# Mutants of a minibinder against a Pseudomonadota ATP-binding protein

The target was an ATP-binding protein from Pseudomonadota, or possibly one domain of it.

Target sequence: MGMSRDTLMKYLTEAFPDAEITLTDLAGDDNHWQAEIVSTAFAGVPRVRQHQMVYDALKGDMGGVLHALALKTRAP

Starting minibinder sequence: SPLSEAERELRALARQQLRIAEEFDRLGRLDPELLRRFMELARRAFNLARNNGLPDEMTYGFFMFRVGKTLYHAYVVEVDGRPEVELHILNQ

Predicted complex (target, then binder):
Amino acid sequence: MGMSRDTLMKYLTEAFPDAEITLTDLAGDDNHWQAEIVSTAFAGVPRVRQHQMVYDALKGDMGGVLHALALKTRAP
Amino acid sequence: SPLSEAERELRALARQQLRIAEEFDRLGRLDPELLRRFMELARRAFNLARNNGLPDEMTYGFFMFRVGKTLYHAYVVEVDGRPEVELHILNQ
């Protein structure tokens, strides 16, 4: 079982409240998400650390219902 | 548009990688043959994005996925002009 768009959006918005977030369900199954996140929080942050911040935003649900996530992150 | 075509193709590559990542979790291990395919797809995505002028931070080569209780981070780095895939454990 995957994670709904609304749930994923909620986690990301809570962690990155001013971000521009685009979620694409690559397979139409609530299970194969790409997240594009454009946030001032990423300014001056190396890419690997940007992705760590996204992982932290999911509050352990990557260990639960979401198997995998494709990421695109940048500062505006 | 040409950019729109590249983005559709990048999404198709990412979808294939995510399906492999799901298979890793179902198997409970990083199957070597599937891992090799995953890495080939990541390199193709990197090259496709670069060939279309997309910024590195916006490529489809960045994935987080679970295998059992282990969380992995897969990403592409450039070494001497060539894409190389890095794979690291996040929850150690």

All structures and binding outcomes described here were predicted by computation rather than measured.

## 1. Mutant F65S

The swap F65S, in the binder's first strand, scored below the starting design. Phe65 had rested against target Ala68, and with serine the binder could not be placed reliably on the target. The large nonpolar ring probably supported the interface, the binder's own fold or both.

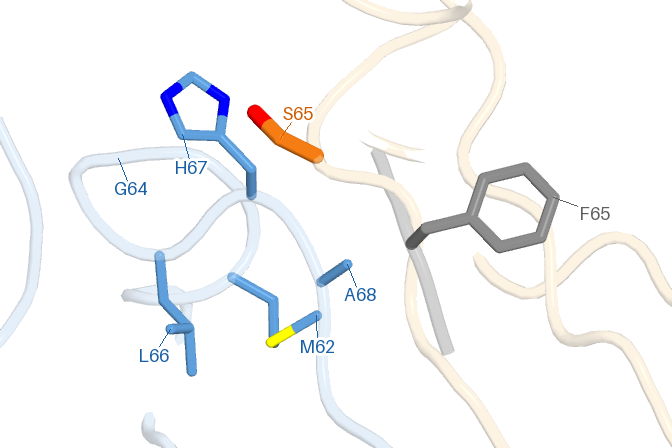
F65S overlaid on the earlier design's pose near target Leu66, His67 and Ala68, with the old side chain in gray, the new one in orange and target residues in blue. In every panel, a dashed line is a polar contact in that particular model; the description keeps to bonds found in a majority of the models.

## 2. Mutant D25A/Y60Q

Combining D25A in the first helix with Y60Q in a loop left the design about level with the start. Ala25 still touched target His67 but lacked the aspartate's hydrogen bond, and binder Arg66 lost hydrogen bonds to target Gly63 and His67. Gln60 bonded to target Arg47, whereas Tyr60 had had no regular partner. The gain and losses may have cancelled, and neither swap was kept.

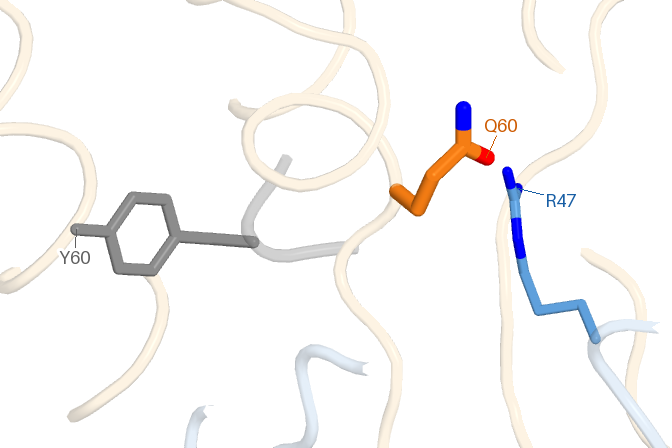
Y60Q beside target Arg47, with the old binder overlaid on the new pose.

## 3. Mutant L18N

With L18N in the first helix, the binder scored below the start. Leu18 had lain against target His32, Ala68, Leu69 and Ala70, while the mutant's position on the target was uncertain. A polar amide was presumably a poor match for this largely nonpolar patch.

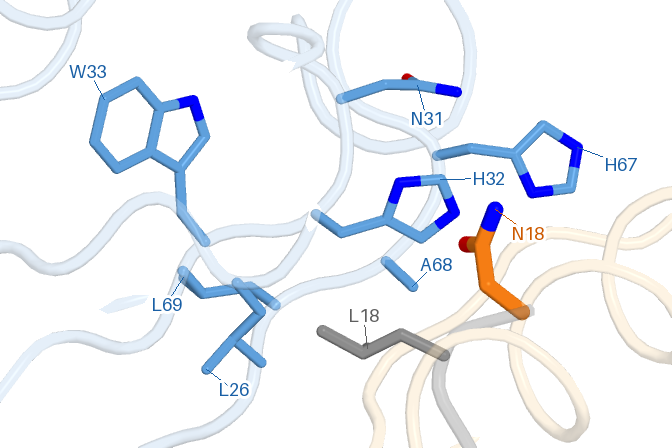
L18N among target residues including His32, Ala68 and Leu69.

## 4. Mutant L18I

L18I, at the same helical position, also scored below the start. Ile18 touched target Leu26 and His32 but no longer reached Ala68, Leu69 or Ala70, and binder Arg15 lost contact with target Ala27. Because isoleucine is similarly nonpolar but branches nearer the backbone, the result suggested that shape mattered as well as hydrophobicity.

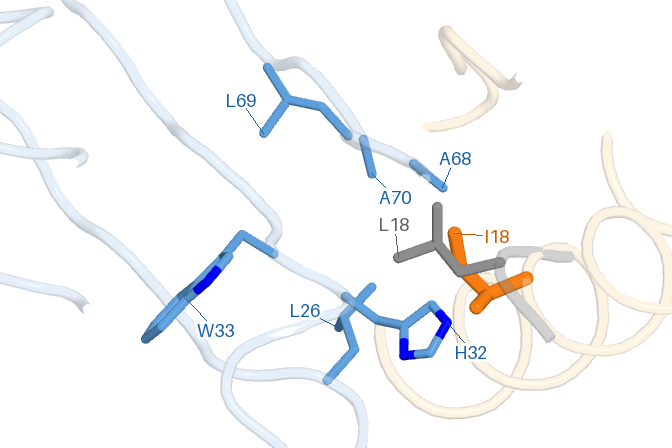
L18I with target Leu26, His32, Trp33 and Ala68 to Ala70.

## 5. Mutant F62L

The first-strand swap F62L scored about the same as the start and was not retained. Leu62 preserved the backbone hydrogen bond to target Leu71 and the contact with His51, but gave up the ring's packing against Arg47 and Leu71. Target Arg74 exchanged its contact with binder Glu57 for a salt bridge to binder Asp56. The aromatic ring therefore appeared dispensable.

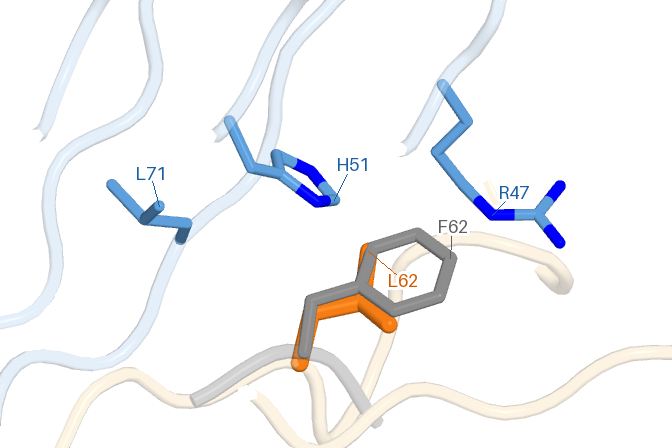
F62L next to target Arg47, His51 and Leu71.

## 6. Mutant R19D

Reversing a charge on the first helix with R19D made little difference, and the start remained the best design so far. Arg19 had only grazed target Ala27 and His32, whereas Asp19 formed a hydrogen bond to His32. Elsewhere, binder Asp56 lost its salt bridge to target Arg47, which may have offset any benefit.

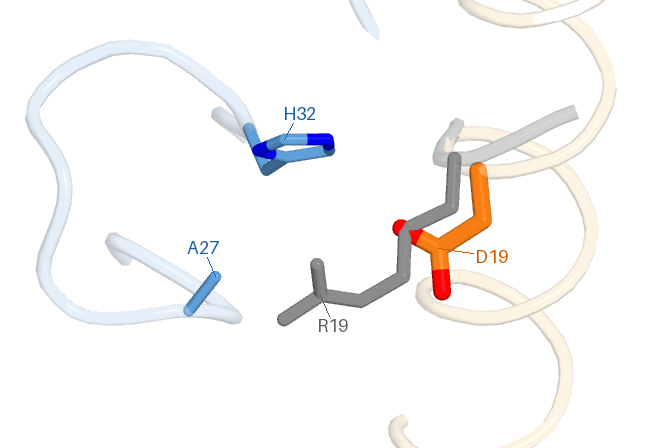
R19D near target Ala27 and His32.

## 7. Mutant F63H

F63H, in the first strand, scored on a par with the start and was set aside. Histidine sat against target Ala70 as phenylalanine had. Binder Met64 gained contact with target Met62, while the salt bridge from binder Asp56 to target Arg47 disappeared. The site seemed to accept either ring about equally.

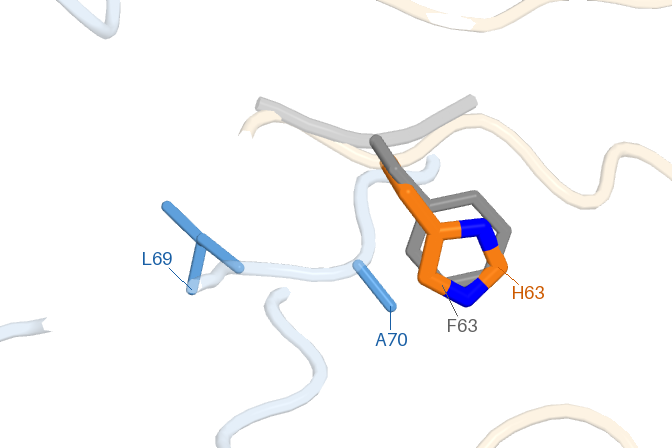
F63H alongside target Leu69 and Ala70.

## 8. Mutant F63V

F63V scored above the start and became the best design so far. The contacts did not explain why. Val63 still met target Ala70, and the binder lost the Asp56 salt bridge to target Arg47, the Phe62 packing against target Leu71 and an Arg66 hydrogen bond to target His67. Valine's strong preference for strands may have steadied this segment, or its smaller size may have fitted better than either ring.

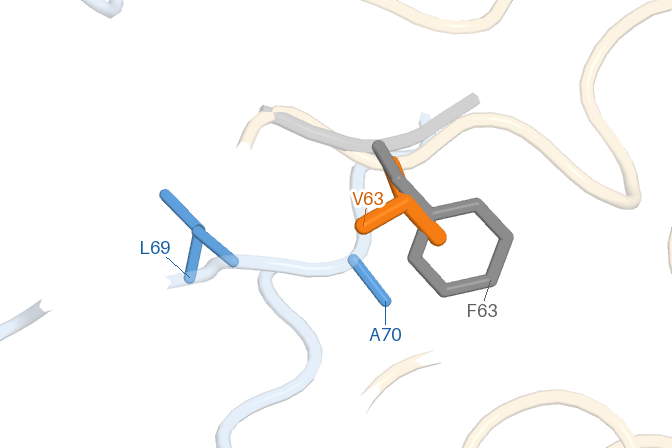
F63V alongside target Leu69 and Ala70.

## 9. Mutant D56V

Adding the loop swap D56V gave a mutant roughly level with the F63V design, and it was not kept. Asp56 had made no consistent target contact in that design, and Val56 only brushed target Leu66. The binder was also modelled in a different pose, so the comparison said little about local chemistry.

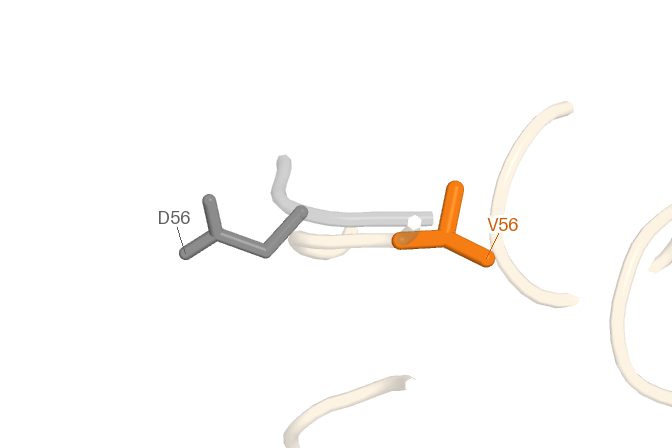
D56V with the old binder overlaid on the new pose and no target residue near enough to be drawn.

## 10. Mutant D56E/M64Q

Together, D56E in the loop and M64Q in the first strand scored far below the best design so far. Glu56 gained a salt bridge to target Arg47. Gln64 kept the backbone bond to target Leu69 and the contact with Leu71, but lost methionine's packing against His51 and Tyr55. Binder Val63 also parted from target Ala70. Placing an amide on this mostly hydrophobic surface was the likelier cause, although neither swap was tested alone.

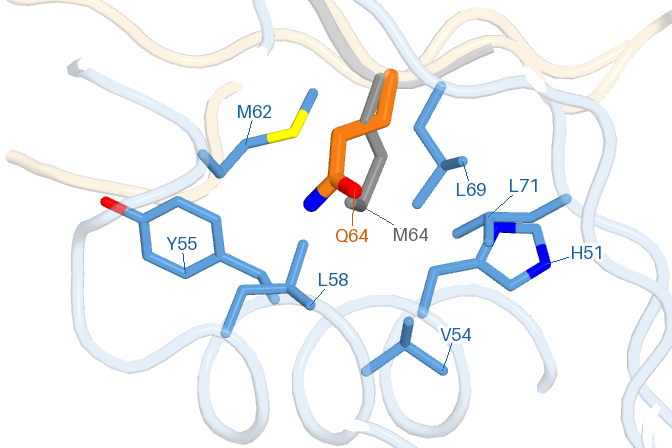
M64Q among target residues including His51, Tyr55, Leu69 and Leu71.

## 11. Mutant R15L

The first-helix mutant R15L scored above the F63V design and was carried forward. Arg15 had lain along target Leu26 and Ala27, and Leu15 kept those contacts while adding His32. Leucine probably covered this patch without the cost of partly burying a charge.

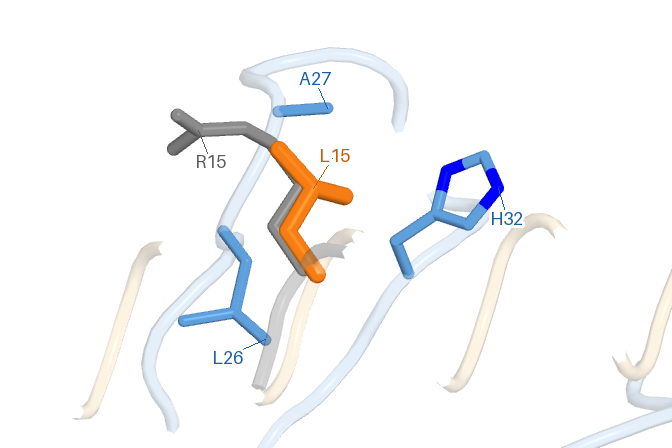
R15L facing target Leu26, Ala27 and His32.

## 12. Mutant L15R/L90I

When L15R in the helix was paired with L90I in a loop, the design scored far below the best design so far. Arg15 formed a hydrogen bond to the backbone of target Leu26 but lost contact with His32. Ile90 touched target Tyr55 as leucine had, and binder Arg66 lost its bond to the backbone of target Gly64. Undoing R15L presumably contributed, but the share due to L90I was not isolated.

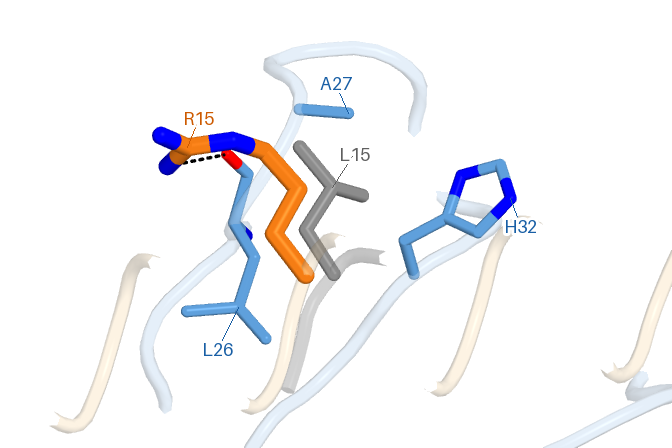
L15R facing target Leu26, Ala27 and His32.

## 13. Mutant F62E

F62E, in the first strand, scored above the best design so far and joined R15L and F63V. Glu62 retained the ring's contacts with target Arg47 and His51 and the backbone bond to Leu71. It added a salt bridge to Arg47, hydrogen bonds to His51 and Thr73, and packing against Leu71. A carboxylate probably satisfied these polar neighbours as neither phenylalanine nor leucine could.

Elsewhere, binder Arg11, Glu22 and Asp56 gained packing against target Thr24, His32 and Arg74, respectively, while binder Leu90 lost touch with target Tyr55.

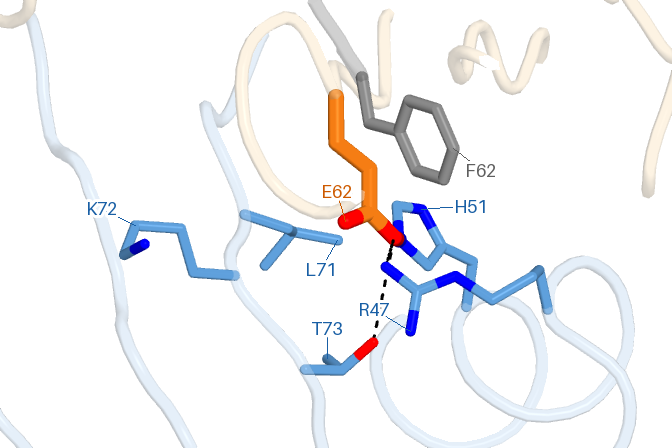
F62E with target Arg47, His51 and Leu71 to Thr73.

## 14. Mutant E22D/L71I

A mutant carrying E22D in the first helix and L71I in the second strand scored above the best design so far, and both swaps were kept. The shorter Asp22 maintained glutamate's interactions with target His32 and added a hydrogen bond to target His67, which lost its bond to binder Asp25. Binder Ile71 reached target Met62 as well as Tyr55, and binder Leu90 and Asn91 also came against Tyr55. Either the bridge between the histidines or the broader packing could have been responsible.

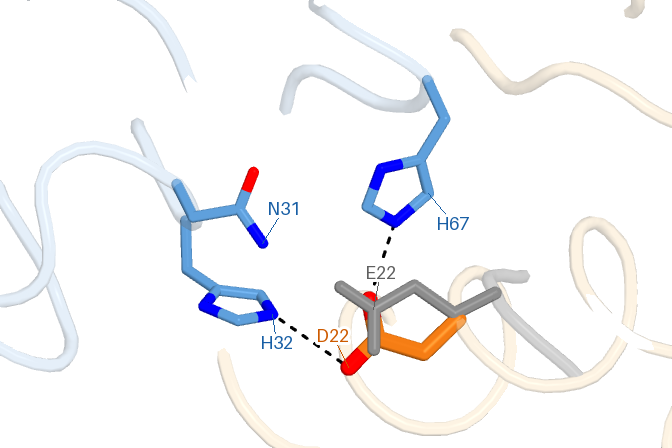
E22D near target Asn31, His32 and His67.

## 15. Mutant D22S

After the helix swap D22S, the binder scored below the best design so far. Ser22 only skimmed target His32, and the aspartate's hydrogen bonds to His32 and His67 were gone. Binder Asp25 and Met64 also lost contact with target His67 and Val54, respectively. Serine, short and uncharged, was apparently unable to span the histidines.

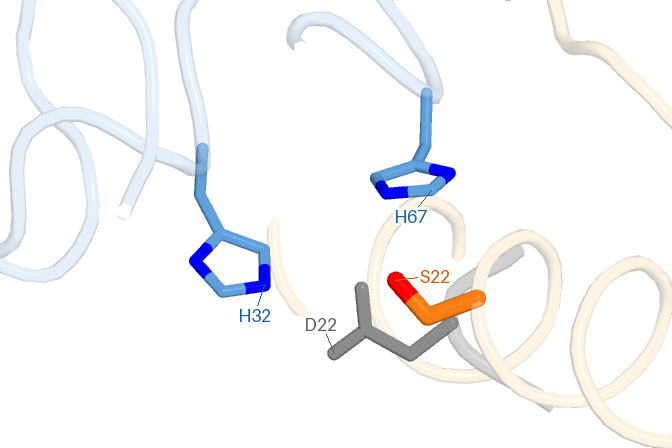
D22S near target His32 and His67.

## 16. Mutant L18I

L18I, this time made in the best design so far with its accumulated swaps, scored far below that design. Ile18 touched the same target residues as leucine (His32, Ala68, Leu69 and Ala70), so its own contacts did not account for the drop. However, binder Asp25 separated from target His67, binder His88 from target Val48, and binder Arg66 lost a bond to the backbone of target Met62. Isoleucine is less suited to helices and may have altered how the binder was seated.

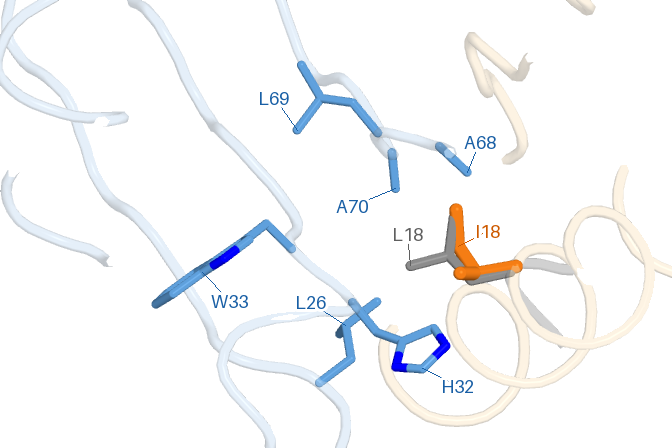
L18I with target Leu26, His32, Trp33 and Ala68 to Ala70.

## 17. Mutant Y75I

The second-strand swap Y75I scored above the best design so far and was retained. Both tyrosine and isoleucine lay against target Arg47, Val48 and His51, so the contacts offered no clear reason. A compact, strand-favoring side chain may have fitted the same surface more easily.

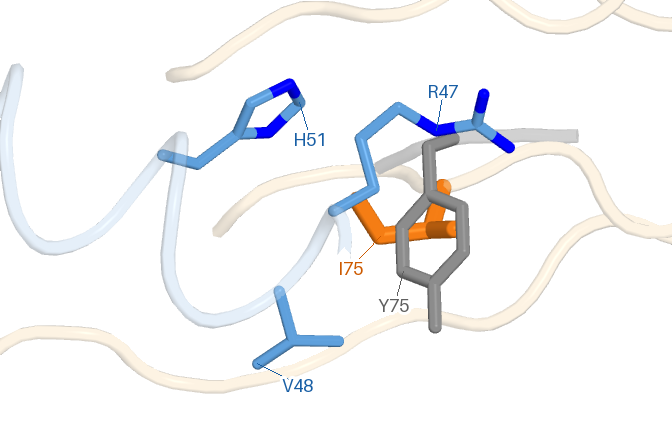
Y75I against target Arg47, Val48 and His51.

## Final design and predicted preferences of the target

The best design overall carried R15L, E22D, F62E, F63V, L71I and Y75I. It scored far above the start, and its interface was predicted with confidence.

Final minibinder sequence: SPLSEAERELRALALQQLRIADEFDRLGRLDPELLRRFMELARRAFNLARNNGLPDEMTYGEVMFRVGKTIYHAIVVEVDGRPEVELHILNQ

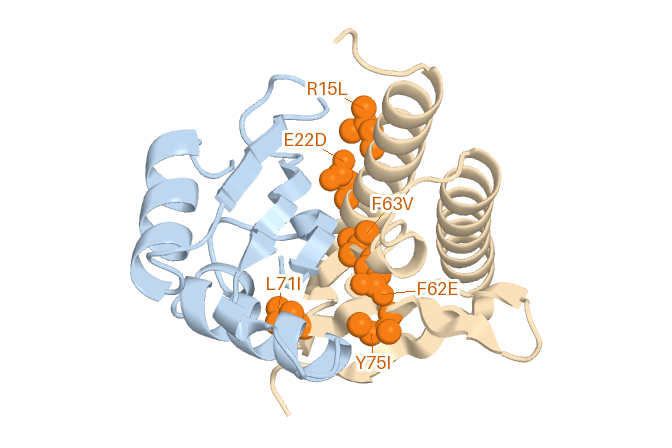
The whole final complex, with the target in pale blue, the binder in pale orange and the side chains that differ from the start as orange spheres.

The modelled interface centred on strand pairing, with binder positions 62, 64 and 66 forming backbone hydrogen bonds to target Leu71, Leu69 and His67. Along this binder strand, the predictions favored glutamate at 62, facing target Arg47 and His51, and valine over a ring at 63. They also favored keeping Phe65 against target Ala68 and, less certainly, Met64 on the surface around target Tyr55. On the second strand, isoleucine was preferred at 75, against the target helix. Isoleucine at 71 met target Tyr55 and Met62, but was tested only together with E22D.

On the binder's first helix, the predictions favored leucine at 15, over target Leu26, Ala27 and His32, and leucine at 18, between target His32 and the paired strand. Position 22 was best served by an acidic side chain, with aspartate reaching both target His32 and His67. Added polar contacts from binder positions 19, 56 and 60 came with no overall gain in the mutants that made them.

The predictions argued against asparagine or isoleucine at binder position 18, serine at 22 or 65, arginine at 15 and probably glutamine at 64. Overall, they favored well-shaped nonpolar side chains around the paired strand, with carboxylates placed where they could engage several polar target residues at once.